The target is AmmeMemoRadiSam system protein B from saccharomyceta.

Target sequence: MSTKQMERSATHAGSWYLRDKTSLDHQLTDFLGNVPAASFEHGPLPVPDARIIIAPHAGYSYSGPTAAWAYKSWDVSKIERVFLLGPSHHVYLSNCAVSQCTEYQTPLGNIPIDTKTIDELSKTGKFQKMSKAVDEDEHSLEMHLPYIYKILSESEGGMRPLVPVMVGALSTRSEREFGELLSPYLADPKNGFVISTDFCHWGTRFGYTNYVDDADCDNVRSLNSSSYFSSSSHGRTVLNPEVPIYKSIEIMDYKGMDISNGGSHAEWTEYLARTKNTICGRHPLGVLIAGIEYLRNKGVELALDQRRPVPGTGPAEVVAKENLTGEEALKYRFGKIYWVQYKQSSHCKNLSDSSVSYASGFAKA

Starting minibinder: SQEIIDILKEIIDLLEELYKLVKASGDPSDEKILEEIEEAIEAVQNIREFQVFKHFRKVVGEGSGEPKLR

The predicted pose of the binder on its target:
């Protein structure tokens, strides 16, 4: 396996992001430099133990500045391997696929694939192998490669191998199954994770014009209610004059972000069922939420057994099982997701408008 | 196509109406039926979202940040 080379080309360079190495590196440096380190709410940048990040995969002119908040937060000091999870835009899958390539090209430099870990995943019988052509068509993973390369190659440890995972259109049950399957990797501090997703895709051209005006998203209704609601004295969908469409999109996306940081996979799937929010990476994020939830249930037991130091205490003296509470152990081991930046490509005001939302976050683990 | 996306929305709307009718009966023995309806809604929604993103990709790339570059 390790002797057979197969390189994935940077097929979206020159269109979704810059092809020229020097220009691309300068742009990413600028995006990262614009993250306000002095006023950052969650402490120093990078955020200690934030080895899991969530970031958008749009073209860099749209989402690059937002993605920088995730990558600036990313603590790579202990990681030896990176898992990259993203949705499939071009082939319909009901499970996950792993790469057959040995390297991924970027204009900044090549990223080696962790073929040993790919083999481990393949032996589970739960993953299919994607062709090079399918791999090269999918932008959701590729859009992260320049950022990943830049952060890691500039770190003390240098570039680390990558485990790219294409996450298909999973059922709720399959998200839990893959979350549990990946949980040993999630629990190991040597593994970094990058979860690829944009947020709401709003507009008639996306087939999604849902509207809410309450923070809990209890009254979800479609603004494009033409023929279905046109026939009688039934009520019409009316905008709340205090809540323009772009604020409704923000309310909806923020609710999703709030639920995701709570770590309840059931609440995540209920939120999606109720709002039908067009989050392209809903399944990769669902796998993460399910994996974190699984680890929270196990993490109390793990933390107590290993007698880990409580943050801010002296040498690793014993913190006995009876000295840790369930909340303390969960907080210490299981990463709560913290969202640190949100943007929309434009502010929708009319039914004829459209937009895509971007959010960046991290989780400590 | 747009026709497929529209038909899938109609199927979802009908499945949601079915869910509401079964739930309104209040019969505890229907819990597994409600779960299967929810799974069906989820499956059809997954198909619809894939068709939307596939259709969007062919016409316009905005949303994933369609570049002004070539």
């Amino acid at each position: 396996m390790s002797t057979k080379q197969m390189e994935r080309s940077a097929t979206h360079a020159g269109s979704w992001y810059l092809r020229d190495k020097t220009s691309l590196d300068h742009q990413l440096t600028d995006f990262l430099g614009n993250v306000p380190a002095a006023s950052f709410e969650h402490g120093p940048l990078p955020v200690p133990d934030a080895r899991i990040i969530i970031a958008p995969h749009a073209g860099y002119s749209y989402s690059g500045p937002t993605a920088a908040w995730a990558y600036k937060s990313w603590d790579v000091s202990k990681i030896e391997r990176v898992f990259l999870l993203g949705p499939s835009h071009h082939v319909y899958l009901s499970n996950c696929a792993v790469s057959q390539c040995t390297e991924y090209q970027t204009p900044l430099g090549n990223i080696p694939i962790d073929t040993k870990t790919i083999d481990e995943l393949s032996k589970t019988g739960k993953f299919q192998k994607m062709s090079k052509a399918v791999d090269e068509d999918e932008h959701s993973l590729e859009m992260h490669l320049p950022y990943i390369y830049k952060i890691l190659s500039e770190s003390e440890g240098g570039m680390r191998p990558l485990v790219p995972v294409m996450v298909g259109a999973l059922s709720t049950r399959s998200e839990r199954e893959f979350g549990e399957l990946l949980s040993p990797y999630l629990a190991d501090p040597k593994n970094g994770f990058v979860i690829s997703t944009d947020f709401c895709h709003w507009g008639t051209r996306f087939g999604y014009t849902n509207y809410v005006d309450d923070a809990d998203c209890d009254n979800v209704r479609s603004l494009n209610s033409s023929s279905y609601f046109s026939s009688s004295s039934h009520g019409r969908t009316v905008l709340n004059p205090e809540v323009p469409i772009y604020k409704s999109i923000e309310i909806m996306d923020y609710k999703g972000m709030d639920i995701s940081n709570g770590g309840s996979h059931a609440e995540w799937t209920e939120y999606l069922a109720r709002t039908k929010n067009t989050i392209c990476g809903r399944h990769p994020l669902g796998v993460l939420i399910a994996g974190i939830e699984y680890l929270r249930n196990k993490g109390v037991e793990l933390a107590l057994d290993q007698r880990r130091p409580v943050p801010g205490t002296g040498p690793a003296e014993v913190v006995a099982k009876e000295n840790l509470t369930g909340e303390e152990a969960l907080k210490y081991r299981f990463g709560k997701i913290y969202w640190v930046q949100y943007k929309q490509s434009s502010h929708c005001k009319n039914l004829s408008d459209s937009s895509v939302s971007y959010a960046s976050g991290f989780a400590k683990a | 196509s747009q026709e497929i996306i529209d038909i899938l929305k109609e199927i979802i709307d009908l499945l949601e109406e079915l869910y509401k009718l079964v739930k309104a009966s209040g019969d505890p023995s229907d819990e597994k039926i409600l779960e299967e309806i929810e799974e069906a809604i989820e499956a059809v929604q997954n198909i619809r979202e894939f068709q939307v993103f596939k259709h969007f990709r062919k016409v316009v790339g905005e949303g994933s940040g369609e570049p002004k570059l070539r």

Every structure and every change in binding described here is predicted, not measured.

With N46Y/S64T, the binder likely ranks far below the starting design, which remains the baseline. In helix 2, binder Asn46 rests against target Ala169 and hydrogen-bonds to His283 and the Leu170 backbone, while binder Ser64, in a loop, only grazes the target. The variant cannot be placed reliably, so its contacts are unknown. Tyrosine may be too large for the asparagine's polar niche, but the paired edits prevent assigning blame.

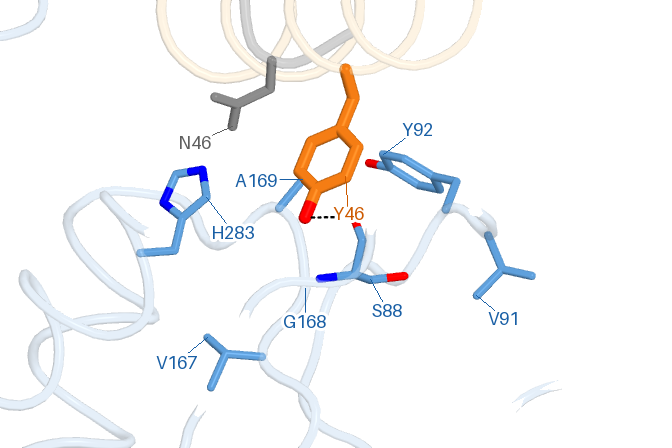
N46Y, with the old side chain in gray, the new one in orange and target residues including Tyr92, Ala169 and His283 in blue. Dashes in these pictures mark polar contacts in a single prediction; the text goes by what most predictions agree on, which may be fewer bonds.

The predicted takeaway for R70I is that binding improves, making this the baseline. The binder's terminal Arg70 has no lasting partner, whereas Ile70 lies against target His201 and Phe206 and hydrogen-bonds through its backbone to His57 and His139. A branched nonpolar side chain plausibly suits those rings better than a long charged one. The pose also shifts: binder Arg57 gains a hydrogen bond to the target's His89 backbone, binder Lys68 engages target Ser15, and binder Pro67 eases off target Trp16.

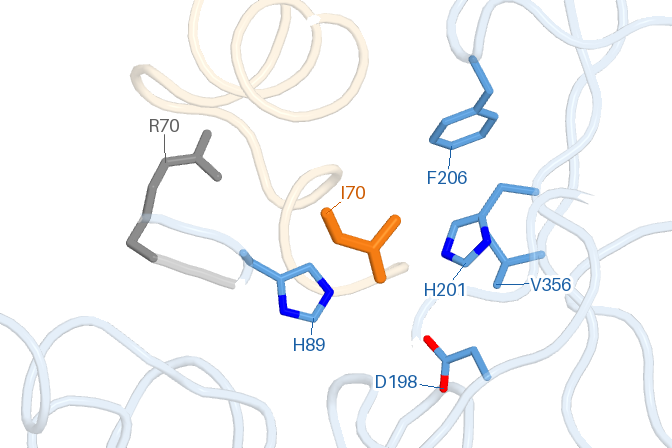
R70I, with the old binder laid onto the new pose, near target His89, Asp198, His201, Phe206 and Val356.

I'd call F50H neutral for predicted binding, so the baseline stands. In helix 2, binder Phe50 covers target His90, Val91 and Tyr92. Histidine keeps the latter two contacts, which suggests that a smaller, more polar ring still covers enough of this loop.

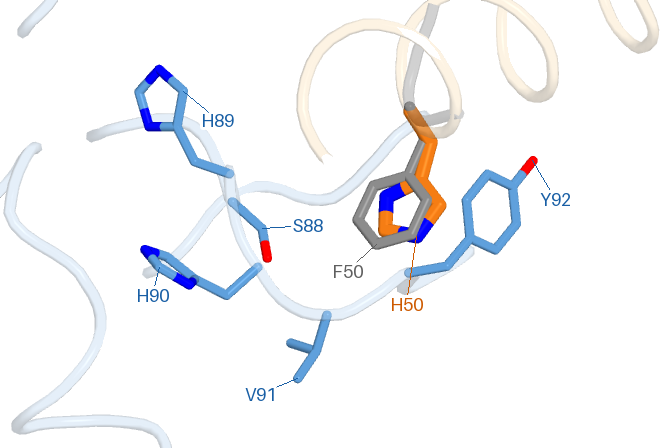
F50H beside the target loop from Ser88 to Tyr92.

Should K68G be made, recognition of the target is expected to continue much as before, and the edit is not kept. In helix 3, binder Lys68 contacts target Ser15, Trp16 and Tyr62 and hydrogen-bonds to the backbones of Ser15 and Gly59. Glycine retains only the main-chain bond to Gly59, so the lysine side chain appears to add little overall.

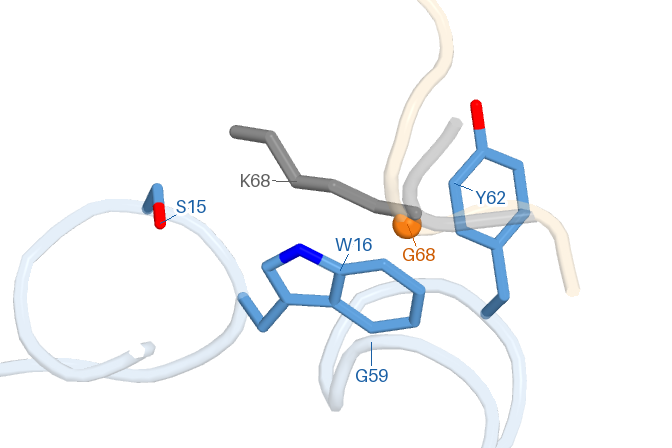
K68G with target Ser15, Trp16, Gly59 and Tyr62.

In comparison to the baseline, the binder carrying P67A shows a gain in predicted affinity, and the edit is carried forward. Proline and alanine at this helix 3 position both only brush target Trp16, so the local contacts do not explain the gain. Alanine may let the short helix settle more easily by restoring a backbone amide hydrogen. Elsewhere, binder Glu10 picks up a contact with target Tyr228.

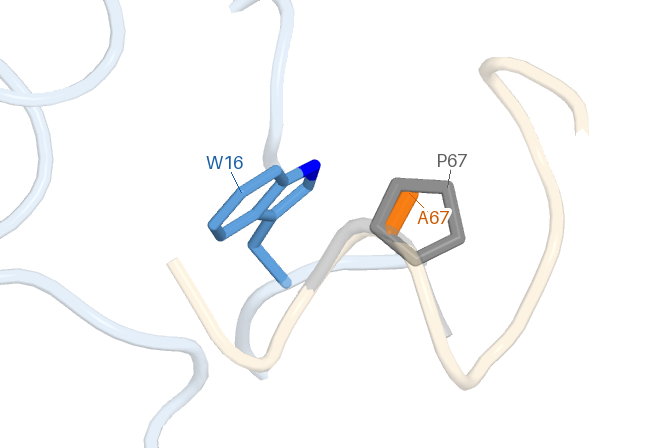
P67A next to target Trp16.

Following A67Q, modelled binding is essentially unaltered, and Ala67 stays. The longer glutamine lies against target Trp16, which alanine hardly reaches, and binder Glu49 gains a contact with target Thr278. Since glutamine does about as well as alanine, the earlier gain may owe more to removing proline than to having a small side chain.

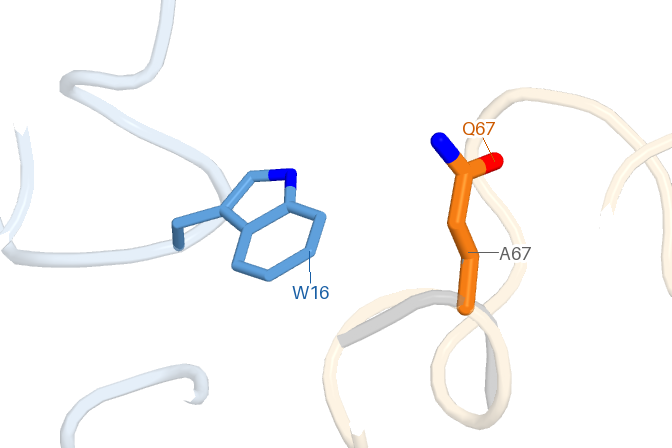
A67Q next to target Trp16.

With A40L/E66L, the binder likely ranks alongside the baseline, and neither edit is kept. Binder position 40, in helix 2, does not engage the target as either residue. In helix 3, binder Glu66 forms a salt bridge with target Arg205, while Leu66 merely skims Arg205 and Tyr62. Binder Leu69 gains a contact with target Phe206, so the bridge may be either unimportant or compensated for.

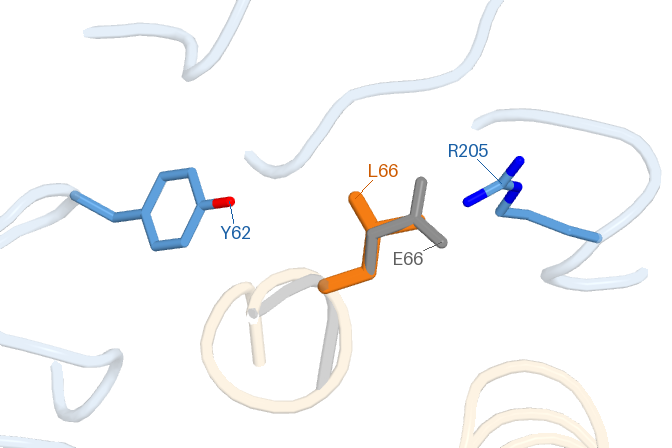
E66L with target Tyr62 and Arg205.

For E49M/G65E, the takeaway is that computed binding improves, and both edits join the baseline. In helix 2, binder Glu49 forms a salt bridge with target Arg282; Met49 instead lies against both Arg282 and Thr278. Binder position 65, in helix 3, only grazes target Tyr62 before and after. Elsewhere, binder Phe50 gains a contact with target His89, binder Arg57 gains a hydrogen bond to target His90, and binder Glu10 loses target Tyr228.

Methionine could cover this patch without the cost of stripping water from a carboxylate, while replacing glycine could steady helix 3. No variant separates the two edits, so the credit belongs to the pair.

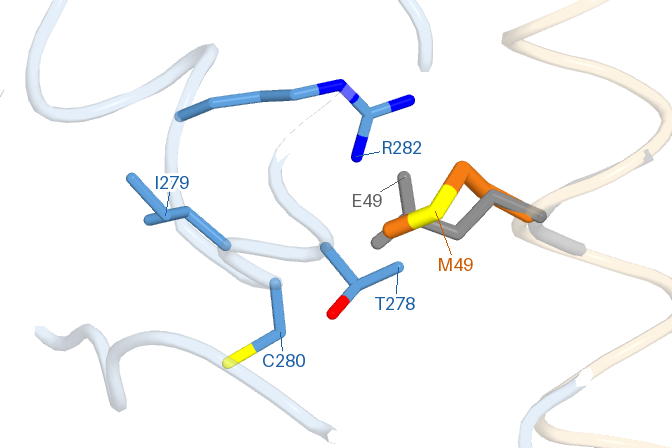
E49M among target Thr278, Ile279, Cys280 and Arg282.

I'd call R57Q neutral for modelled binding, and the baseline keeps its arginine. From helix 2, binder Arg57 rests on target His90 and hydrogen-bonds to it and to the His89 backbone. The shorter glutamine makes only glancing contact with target His90 and His139. The lost bonds seem to be worth little, perhaps because water can satisfy the same groups.

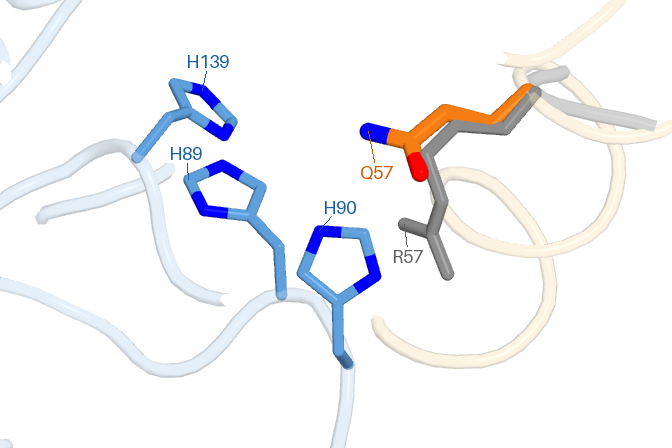
R57Q with target His89, His90 and His139.

Should N46W be made, recognition of the target is predicted to deteriorate, so Asn46 stays. In this baseline, the binder's asparagine hydrogen-bonds to target Arg282 and His283 and to the backbones of Ala169 and Leu170. Tryptophan presses against target Ala169, Cys280, Arg282 and His283 but makes none of those bonds. Binder Glu17, Glu42 and Met49 also lose contact with target Phe229, Ser171 and Arg282, respectively.

This site probably needs a compact polar group, and a bulky ring seems to disturb the surrounding interface. That reading also fits the large drop with N46Y/S64T.

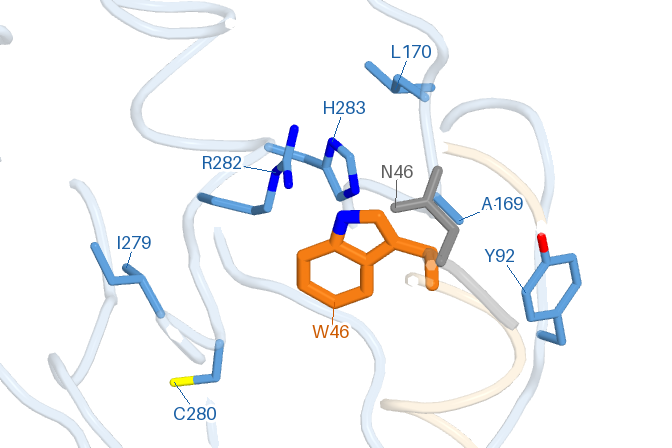
N46W among target residues including Ala169, Leu170, Cys280, Arg282 and His283.

Compared with the baseline, the binder carrying F50Y shows no real change in predicted affinity, and Phe50 is retained. Tyrosine keeps the contacts with target His90, Val91 and Tyr92 and adds a hydrogen bond to the His90 backbone, but gives up His89. Taken with F50H, this suggests that the loop accepts several kinds of flat ring, with no net reward for added polarity.

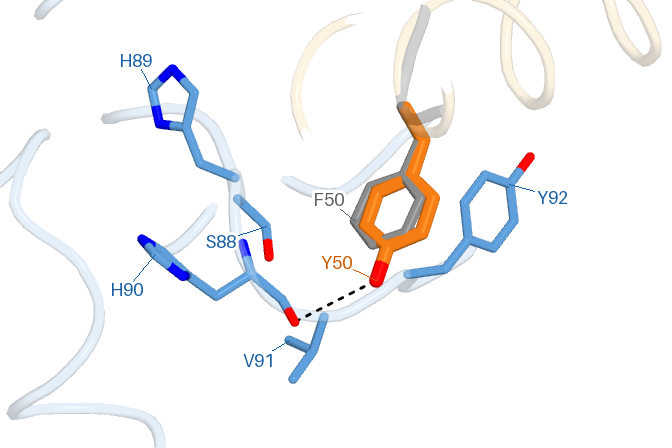
F50Y beside the target loop from Ser88 to Tyr92.

Following Q2K/D30N, computed binding is about the same, and the baseline is unchanged. Binder positions 2, in helix 1, and 30, in helix 2, make no persistent contact with the target before or after. Together the edits make the binder's net charge more positive, which appears to matter little at these sites.

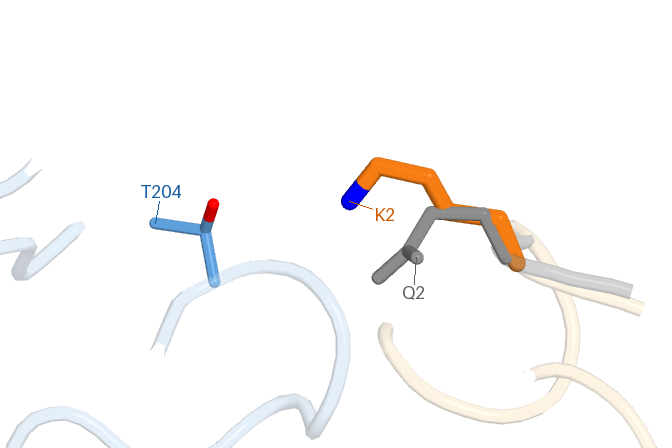
Q2K with target Thr204.

With L69M, the binder likely ranks level with the baseline, so leucine remains. In helix 3, binder Leu69 sits against target Tyr62 and hydrogen-bonds through its backbone to target Tyr358. Methionine preserves both interactions and also reaches target Ser355 and Val356. Its extra reach may be offset by the cost of ordering a more flexible side chain.

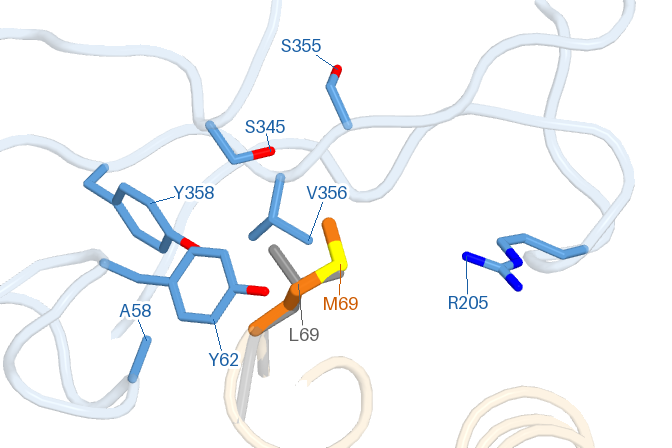
L69M among target residues including Tyr62, Ser355, Val356 and Tyr358.

The takeaway for R57K is that predicted binding holds steady, and the edit is not adopted. Lysine reproduces the arginine's hydrogen bonds to target His90 and the His89 backbone and still leans on His90, although binder Phe50 loses its contact with target His89. Because glutamine also does about as well here, the tie is no evidence that a positive charge is needed.

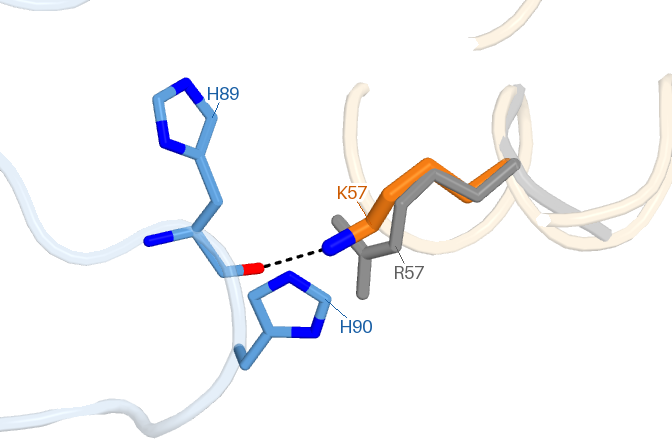
R57K with target His89 and His90.

I'd call E66W neutral for expected binding, which leaves Glu66 in place. Tryptophan gives up the salt bridge to target Arg205 and, despite its size, only brushes that residue and target Tyr62. This agrees with the variant containing E66L: the bridge looks dispensable, and neither hydrophobic replacement finds a snug site.

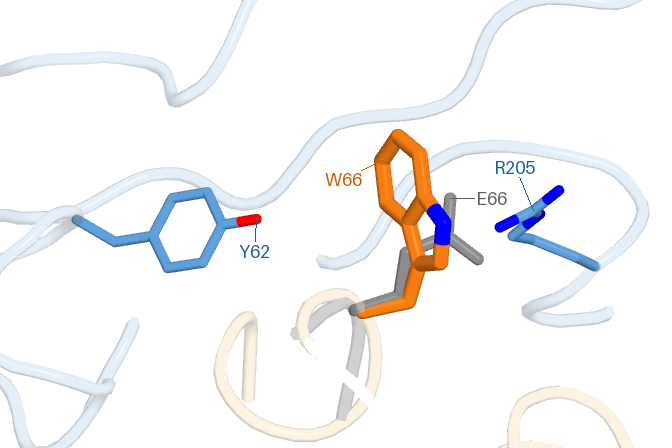
E66W with target Tyr62 and Arg205.

The best design overall carries E49M/G65E/P67A/R70I. It is predicted to bind far better than the starting design, and its interface is modelled with confidence.

Final sequence: SQEIIDILKEIIDLLEELYKLVKASGDPSDEKILEEIEEAIEAVQNIRMFQVFKHFRKVVGEGSEEAKLI

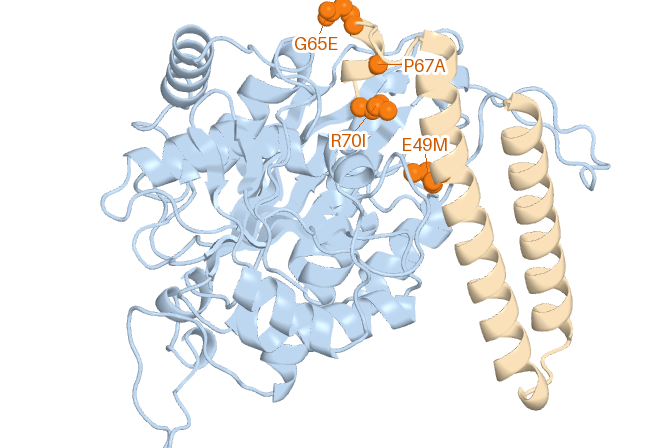
The whole final complex, with the target in pale blue, the binder in pale orange and the side chains that differ from the start as orange spheres.

The predictions favor a binder that holds this target through helix 2 and its C-terminal end. Binder position 46 is best served by a compact hydrogen-bonding residue, asparagine, facing target Ala169, Leu170, Arg282 and His283. Position 70 favors nonpolar isoleucine against target His201 and Phe206. Methionine at 49, against target Thr278 and Arg282, is favored together with glutamate at 65, and position 50 accepts phenylalanine, tyrosine or histidine over target Val91 and Tyr92. Binder Glu42 bonds to target Thr172, and binder Ile47, Val52, Phe53 and Phe56 extend the nonpolar face, though no variant tests them.

Binder positions 57, 66, 68 and 69 tolerate the replacements tried, and adding a contact does not by itself improve predicted binding. The choices to avoid are bulky aromatic rings at 46, arginine at 70, and proline at 67, where helix-friendly alanine or glutamine is preferred.